# A helical minibinder against a bacterial SCP orthologue domain

The binder covers a mixed surface on its target, a bacterial SCP orthologue domain-containing protein. A helix of charged and small side chains lies beside strands and loops, and arginines are scattered across all three. The 72-residue minibinder meets this surface with two helices.

Target sequence: MQGRTALAGWVGGDRERSTVATAVRYSLEELGLVAPGRSVEVRVPPYGAVQVIAGQVHRRGTPPNVVEMSADTWLALVVGELGWDEALSSGSVSASGGRSDLTPYLPLMRSPR

Starting binder: MAEFDEEEYRKDYKWFLKMIRLAIEDLEENPPSSEEDLRERLENVRYVIKTQLKIFSRFLIDLIEEALEELQ

Co-folded model of the target and the binder:
């Protein structure tokens, strides 16, 4: 299944686990392309994680900022159905570190029409 | 000399194992609905393993390089 097709299916209401997994993988890879770096780690268990965004990392190479969320939260952010500030204030995103704002890179993909 | 931060190392190592464990548990607790579903979910498990190994090995290499620089 192609990533763009899976994301469109998810927007249309498809919640099959293979659709969700493919959409998450595709969108995390896209974030890595548009925001290369290692200062923030975005985690979407059990489907994947990516290190992104230029900036300082710990001296030991660990990312100073980690964000974790569910697949539904991540995909809603990706397509613009949920705002970053809303996700943080509602507790839908768990963030640690001093700076983990993904707003400049979200939404990654406009909802297909 | 930079001190090895065992707590940070253990946190990254535990996350690496957690991601793989959760991927396997998801498959066990939610059996595939078809052969095609199974194939796609196994491809995702393979993706998780590959990406987590890459992330964790980069972390370890960076740690070693920092230690080597301090020995100059």

All structures here are modelled, and every effect on binding is a prediction drawn from them. Each mutant is made from the template, the best binder so far, and is compared with it.

## The flanking arginines

Alanine 23 to glutamate with aspartate 62 to histidine gives a large loss of predicted affinity. In the template, Ala23 of the first helix grazes the target's Pro46, and Asp62 of the second forms a salt bridge with the target's Arg38. The mutant cannot be placed reliably, so a broken bridge and an unwelcome charge beside the proline are only possible causes.

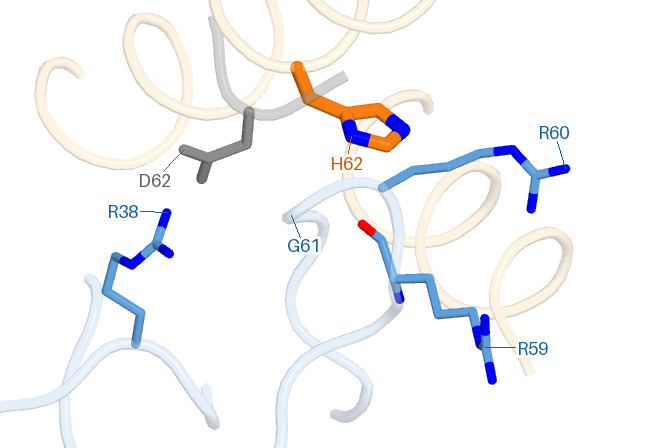
Aspartate 62 to histidine, laid onto the template's pose near target Arg38 and Arg60, with the old side chain gray, the new one orange and target residues blue. Here and below, any dashes link polar atoms that lie close in one sampled model; the discussion ignores those that don't recur across predictions.

With aspartate 12 to leucine, aspartate 26 to asparagine and arginine 58 to glutamate, the binder is predicted to hold the target more loosely. The template's Asp12 makes little contact, Asp26 pairs with target Arg17, and Arg58 hydrogen-bonds to target Gln51 near the like charge of target Arg38. The new contacts are uncertain, though neutral asparagine cannot preserve a salt bridge.

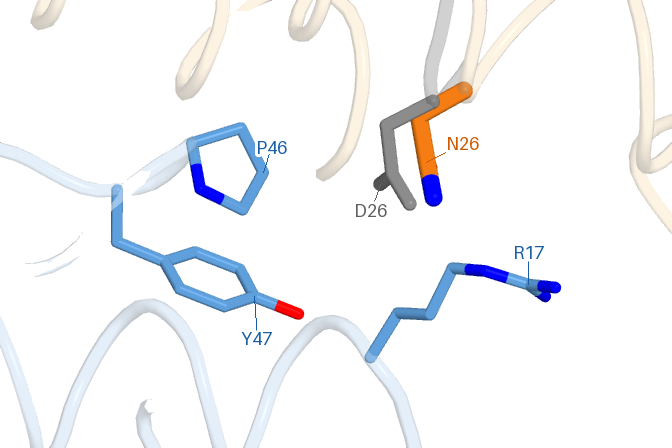
Aspartate 26 to asparagine, beside target Arg17, Pro46 and Tyr47.

## Along the target helix

After glutamate 40 to valine and tyrosine 47 to tryptophan, both in the second helix, predicted affinity is much higher. Val40 packs against target Met1 and Ser18, where glutamate makes hydrogen bonds. Trp47 keeps the tyrosine's contacts with target Arg25 and Glu29, extends to Leu28 and Gly48, and hydrogen-bonds to Glu29. The larger indole ring, with its NH donor, plausibly fits this patch better, although neither edit is tested alone.

Elsewhere, binder Asn44 gains a hydrogen bond to target Thr22, and binder Gln52 gains one to the backbone of target Ala49. This mutant becomes the template.

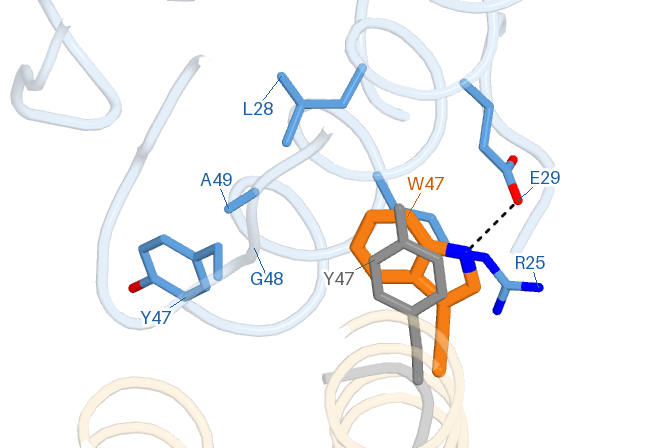
Tyrosine 47 to tryptophan, among target Arg25, Leu28, Glu29 and Gly48.

Combining arginine 41 to tryptophan, tryptophan 47 to glutamine and leucine 63 to tyrosine brings a large predicted loss. The template's Arg41 lies against target Arg17 and Ser18, while its Leu63 only brushes target Gly61. No dependable pose emerges, but glutamine lacks the broad ring with which Trp47 covers the target helix.

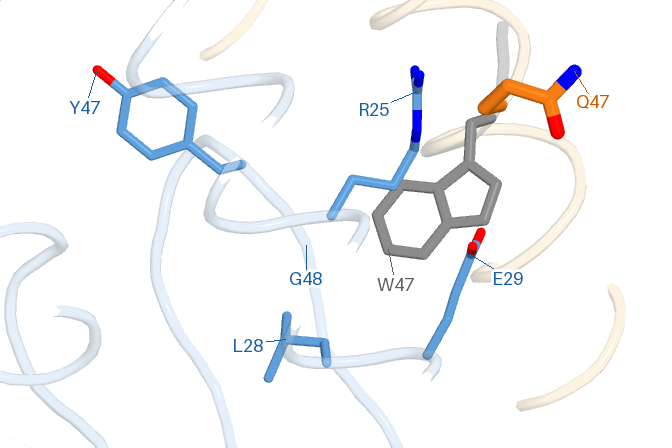
Tryptophan 47 to glutamine, facing target Arg25, Leu28 and Glu29.

With tryptophan 15 to arginine and tryptophan 47 to tyrosine, modelled binding is looser. In the first helix, Arg15 gives up the tryptophan's contact with target Pro45 and gains a salt bridge to target Glu41 and a backbone hydrogen bond with target Arg43. The binder's Tyr47 retains only target Arg25, and the hydrogen bonds from binder Asn44 and Gln52 disappear. The shrunken contact at position 47 seems the likelier cost.

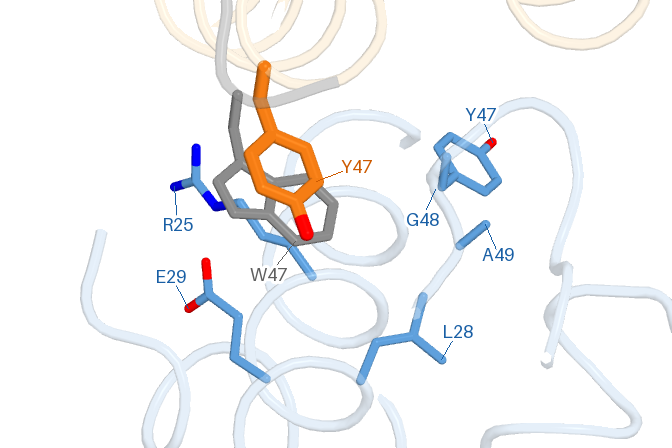
Tryptophan 47 to tyrosine, near target Arg25, Leu28, Glu29 and Ala49.

After asparagine 44 to aspartate and tryptophan 47 to tyrosine, computed affinity is much lower. The template's Asn44 rests on target Ala21 and hydrogen-bonds to target Thr22. The mutant's placement is unresolved, but putting a charge in place of this neutral amide may compound the loss of the indole.

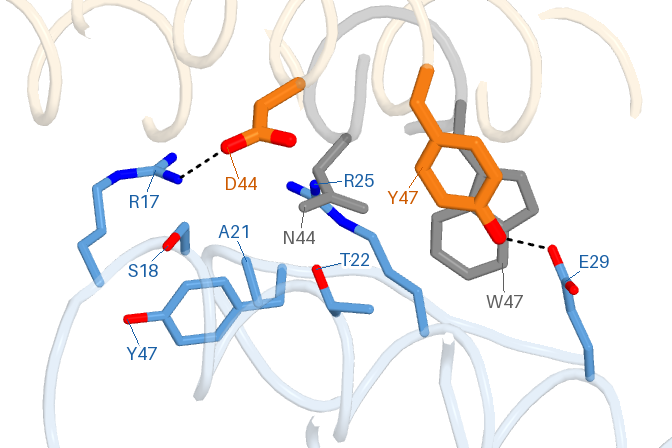
Asparagine 44 to aspartate and tryptophan 47 to tyrosine, along target Ala21, Thr22, Arg25 and Glu29.

Arginine 41 to tryptophan with glutamate 66 to leucine produces a steep drop in predicted affinity. The edits replace the binder's Arg41, beside target Arg17 and Ser18, and its Glu66, which touches target Arg59 and Arg60 and hydrogen-bonds to the latter's backbone. Both ends of the interface change, and without a trustworthy pose their effects cannot be separated.

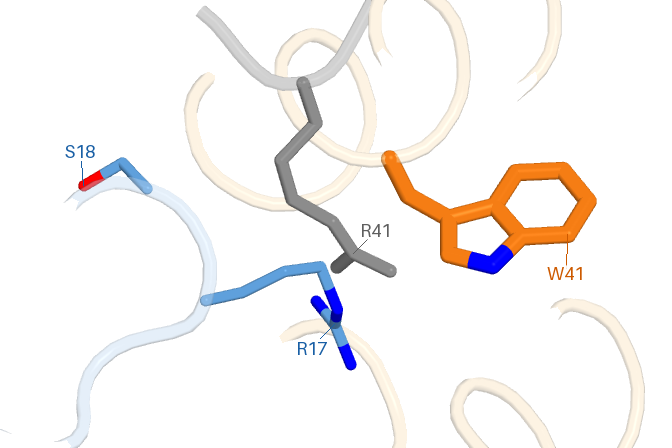
Arginine 41 to tryptophan, next to target Arg17 and Ser18.

With aspartate 37 to leucine, valine 40 to serine and glutamate 70 to leucine, the binder is expected to bind about as well as the template. Leu37 meets target Glu16 and replaces the aspartate's hydrogen bond to target Ser18 with a backbone one. Ser40 trades packing for a hydrogen bond to target Thr22. Position 70 has no lasting contact in either form, while binder Phe4 and Glu66 gain interactions with target Arg60. The exchanges appear to balance, and the template stays.

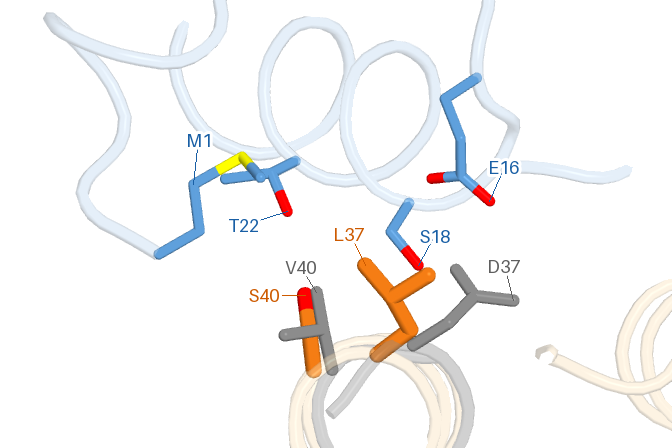
Aspartate 37 to leucine and valine 40 to serine, with target Met1, Glu16, Ser18 and Thr22.

After valine 40 to glutamate and asparagine 44 to aspartate, predicted affinity is far lower. Two acids now sit a helical turn apart, where the template meets target Met1, Ser18, Ala21 and Thr22. Their contacts cannot be assigned, but Asp44 again accompanies a large loss, suggesting that this site prefers the amide.

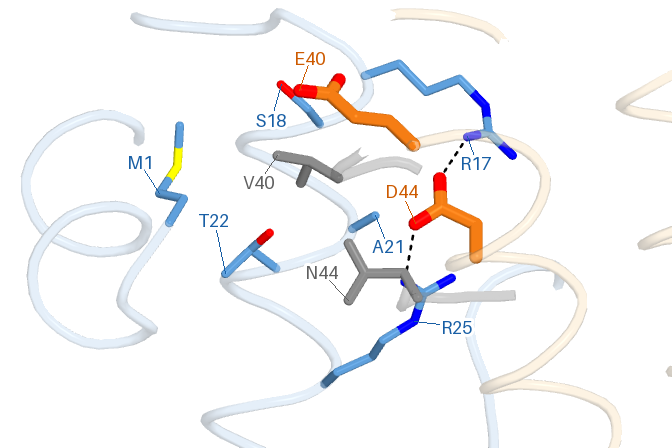
Valine 40 to glutamate and asparagine 44 to aspartate, opposite target Ser18, Ala21 and Thr22.

## The strands and their borders

Glutamate 3 to glycine with tryptophan 15 to arginine yields a gain in predicted affinity. Position 3, in the binder's opening loop, has no stable contact before or after. Arg15 leaves target Pro45 but stays against target Arg43 despite their like charges, adding a backbone hydrogen bond there and a salt bridge to target Glu41. Binder Met19 also reaches target Arg43, and binder Gln52 moves its hydrogen bond to that residue.

The new polar contacts may explain the gain, which also suggests that tyrosine at position 47 is the liability in the earlier Arg15 mutant. Both edits enter the template.

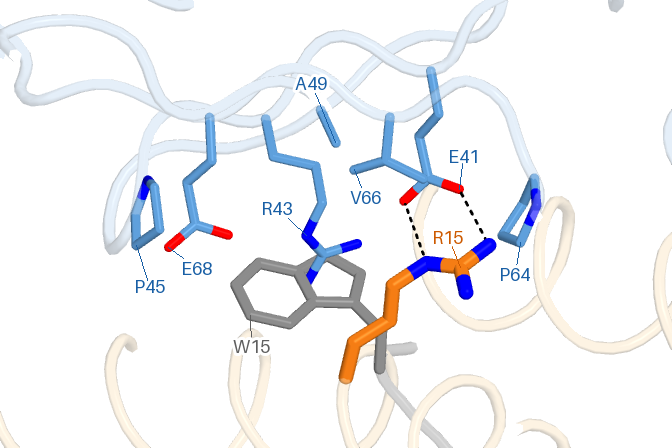
Tryptophan 15 to arginine, beside target Glu41, Arg43 and Pro45.

With aspartate 26 to tyrosine, tryptophan 47 to tyrosine and glutamine 52 to asparagine, the binder is predicted to bind far more loosely. The edits remove the charge paired with target Arg17, shrink the ring against target Leu28 and Glu29, and shorten the amide that reaches target Arg43. Any of these could matter, and the modelled complex is too uncertain to say which.

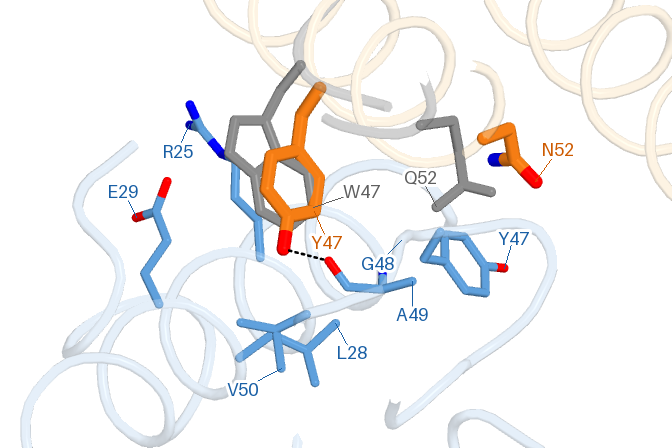
Tryptophan 47 to tyrosine and glutamine 52 to asparagine, near target Arg25, Leu28, Glu29 and Ala49.

After phenylalanine 16 to leucine and arginine 41 to lysine, computed affinity is lower. Position 16 loses its faint contact with target Glu41 and Arg43, and Lys41 scarcely reaches target Arg17 and Ser18. Target Arg17 also loses packing from binder Asp26 and a hydrogen bond from binder Asn30. Since lysine keeps the charge, arginine's length and flat tip may be what suit this site.

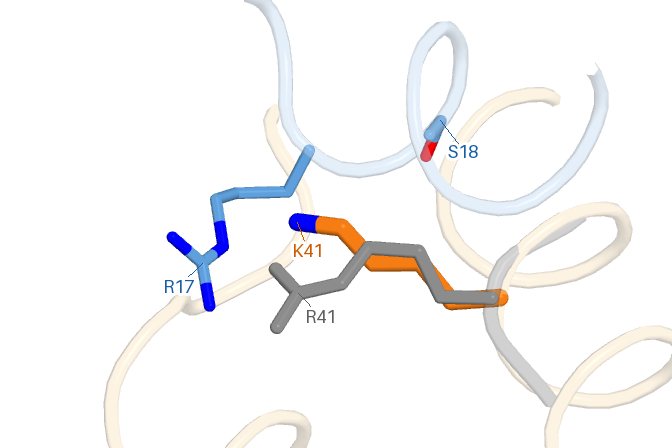
Arginine 41 to lysine, alongside target Arg17 and Ser18.

Valine 40 to glutamate with arginine 58 to aspartate leaves predicted affinity about level. Glu40 keeps the contact with target Ser18 and adds a hydrogen bond to target Thr22. Asp58 gives up the hydrogen bond to target Gln51 but turns a like-charge encounter with target Arg38 into a salt bridge. Losses such as binder Phe59 leaving target His58 may offset these gains. Neither edit is kept.

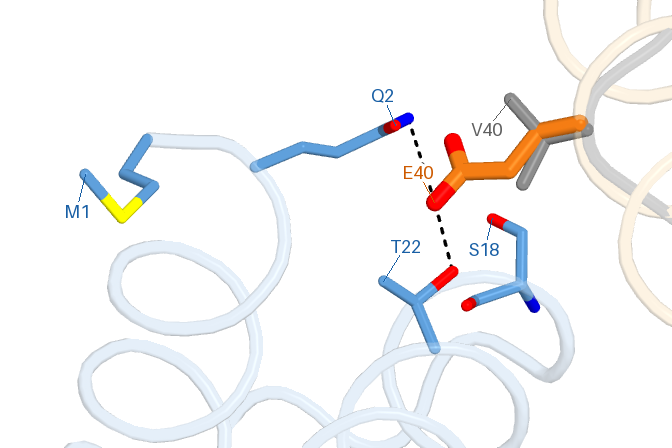
Valine 40 to glutamate, near target Met1, Ser18 and Thr22.

## The basic loop and the wider interface

With arginine 41 to proline and glutamate 66 to tyrosine, modelled binding is much looser. Pro41 loses hold of target Arg17 and Ser18, and Tyr66 lies against target Arg59 and Arg60 without the glutamate's hydrogen bond. Binder Arg15 loses its salt bridge and binder Asn30 its hydrogen bond. Proline lacks the backbone NH that a helix needs, which may explain why the disturbance spreads.

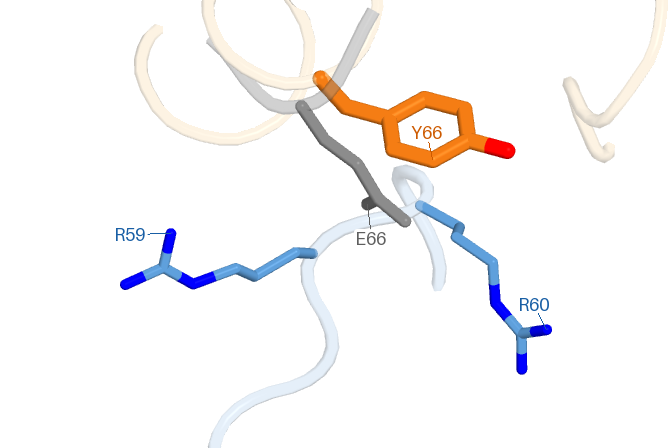
Glutamate 66 to tyrosine, beside target Arg59 and Arg60.

After arginine 15 to aspartate, asparagine 44 to tyrosine and glutamate 66 to tryptophan, expected affinity is much lower. With no credible pose, only the old contacts offer clues. Asp15 could repel target Glu41, Tyr44 could crowd target Ala21 and Thr22, and Trp66 could forfeit the hydrogen bond to the backbone of target Arg60.

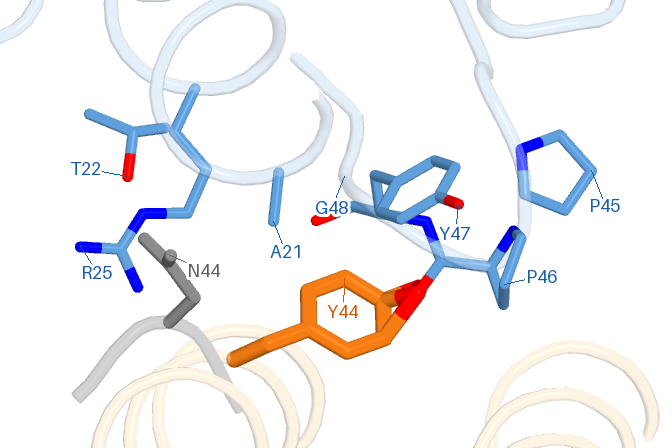
Asparagine 44 to tyrosine, among target Ala21, Thr22, Arg25 and Tyr47.

Methionine 19 to glutamate, arginine 58 to aspartate and glutamate 66 to isoleucine together give a predicted gain in affinity. Asp58 forms a salt bridge with target Arg38, and Ile66 settles against target His58. Target Arg60, the former partner of position 66, now makes a backbone hydrogen bond with binder Gly3 and a salt bridge with binder Asp5.

Glu19, however, abandons methionine's packing against target Arg43, Pro45, Pro46 and Gly48 and sits near the like charge of target Glu68. Binder Arg15 and Gln52 also lose their polar bonds to the target. The contacts therefore explain the gain only in part, and no single edit can claim it. All three pass into the template.

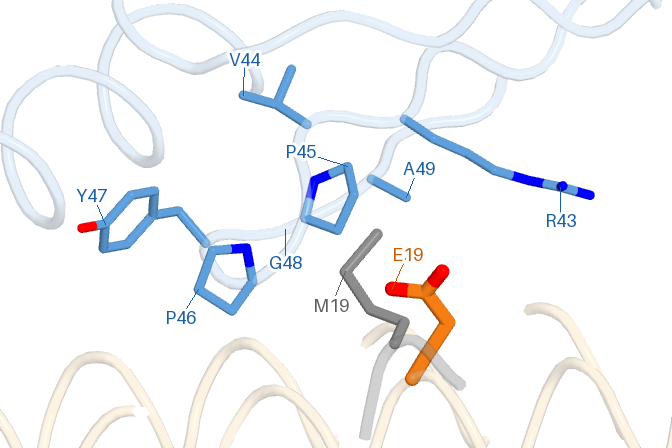
Methionine 19 to glutamate, near target Arg43, Pro45, Pro46 and Gly48.

With alanine 23 to arginine, aspartate 37 to leucine and glutamate 70 to proline, the binder is predicted to bind much more weakly. The template's Ala23 skims target Pro46, its Asp37 hydrogen-bonds to target Ser18, and its Glu70 now pairs with target Arg60. The mutant finds no settled pose. Because an earlier mutant tolerates Leu37, suspicion falls on bulk at position 23 or on proline replacing a helical salt-bridge partner.

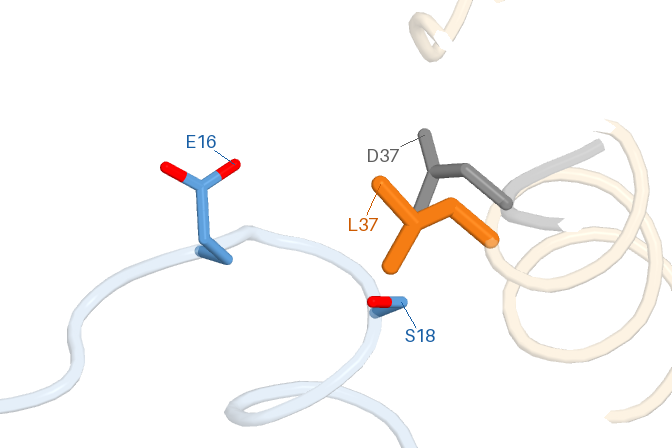
Aspartate 37 to leucine, laid onto the template's pose beside target Glu16 and Ser18.

## What the surface asks of a binder

The best design is the template carrying Gly3, Arg15, Glu19, Val40, Trp47, Asp58 and Ile66. Its predicted binding is far better than that of the starting binder, and its interface is modelled with confidence.

Final binder: MAGFDEEEYRKDYKRFLKEIRLAIEDLEENPPSSEEDLRVRLENVRWVIKTQLKIFSDFLIDLIEIALEELQ

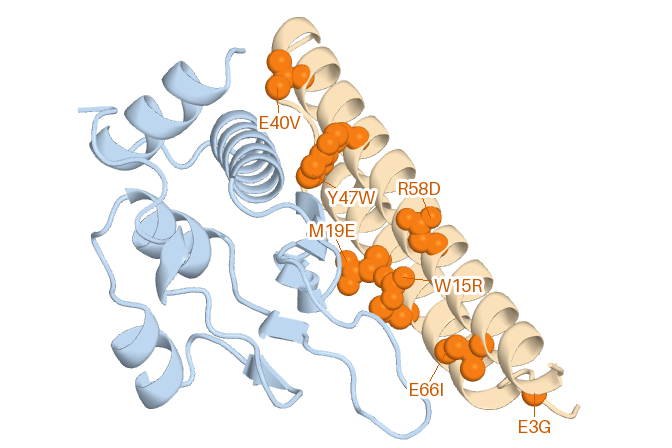
The whole final complex, with the target pale blue, the binder pale orange and side chains that differ from the start as orange spheres.

The predictions favor an interface built on the binder's second helix, though every inference rests on combined edits. They prefer tryptophan at position 47, spanning target Arg25, Leu28, Glu29 and Gly48, a neutral asparagine at 44 against target Ala21 and Thr22, and arginine at 41 along target Arg17 and Ser18. Every mutant that replaces one of these fares worse.

Around this core, the predictions favor acids facing the target's arginines: binder position 26 for Arg17, 58 and 62 for Arg38, and 5 and 70 for Arg60. Arginine suits binder position 15, and position 40 appears permissive. Isoleucine at 66 and glutamate at 19 are supported only together with Asp58.

The changes to avoid, on these predictions, are a smaller side chain at binder position 47, an acid or bulky ring at 44, lysine, tryptophan or proline at 41, a large charged residue at 23, and loss of the acid at 26 or 62.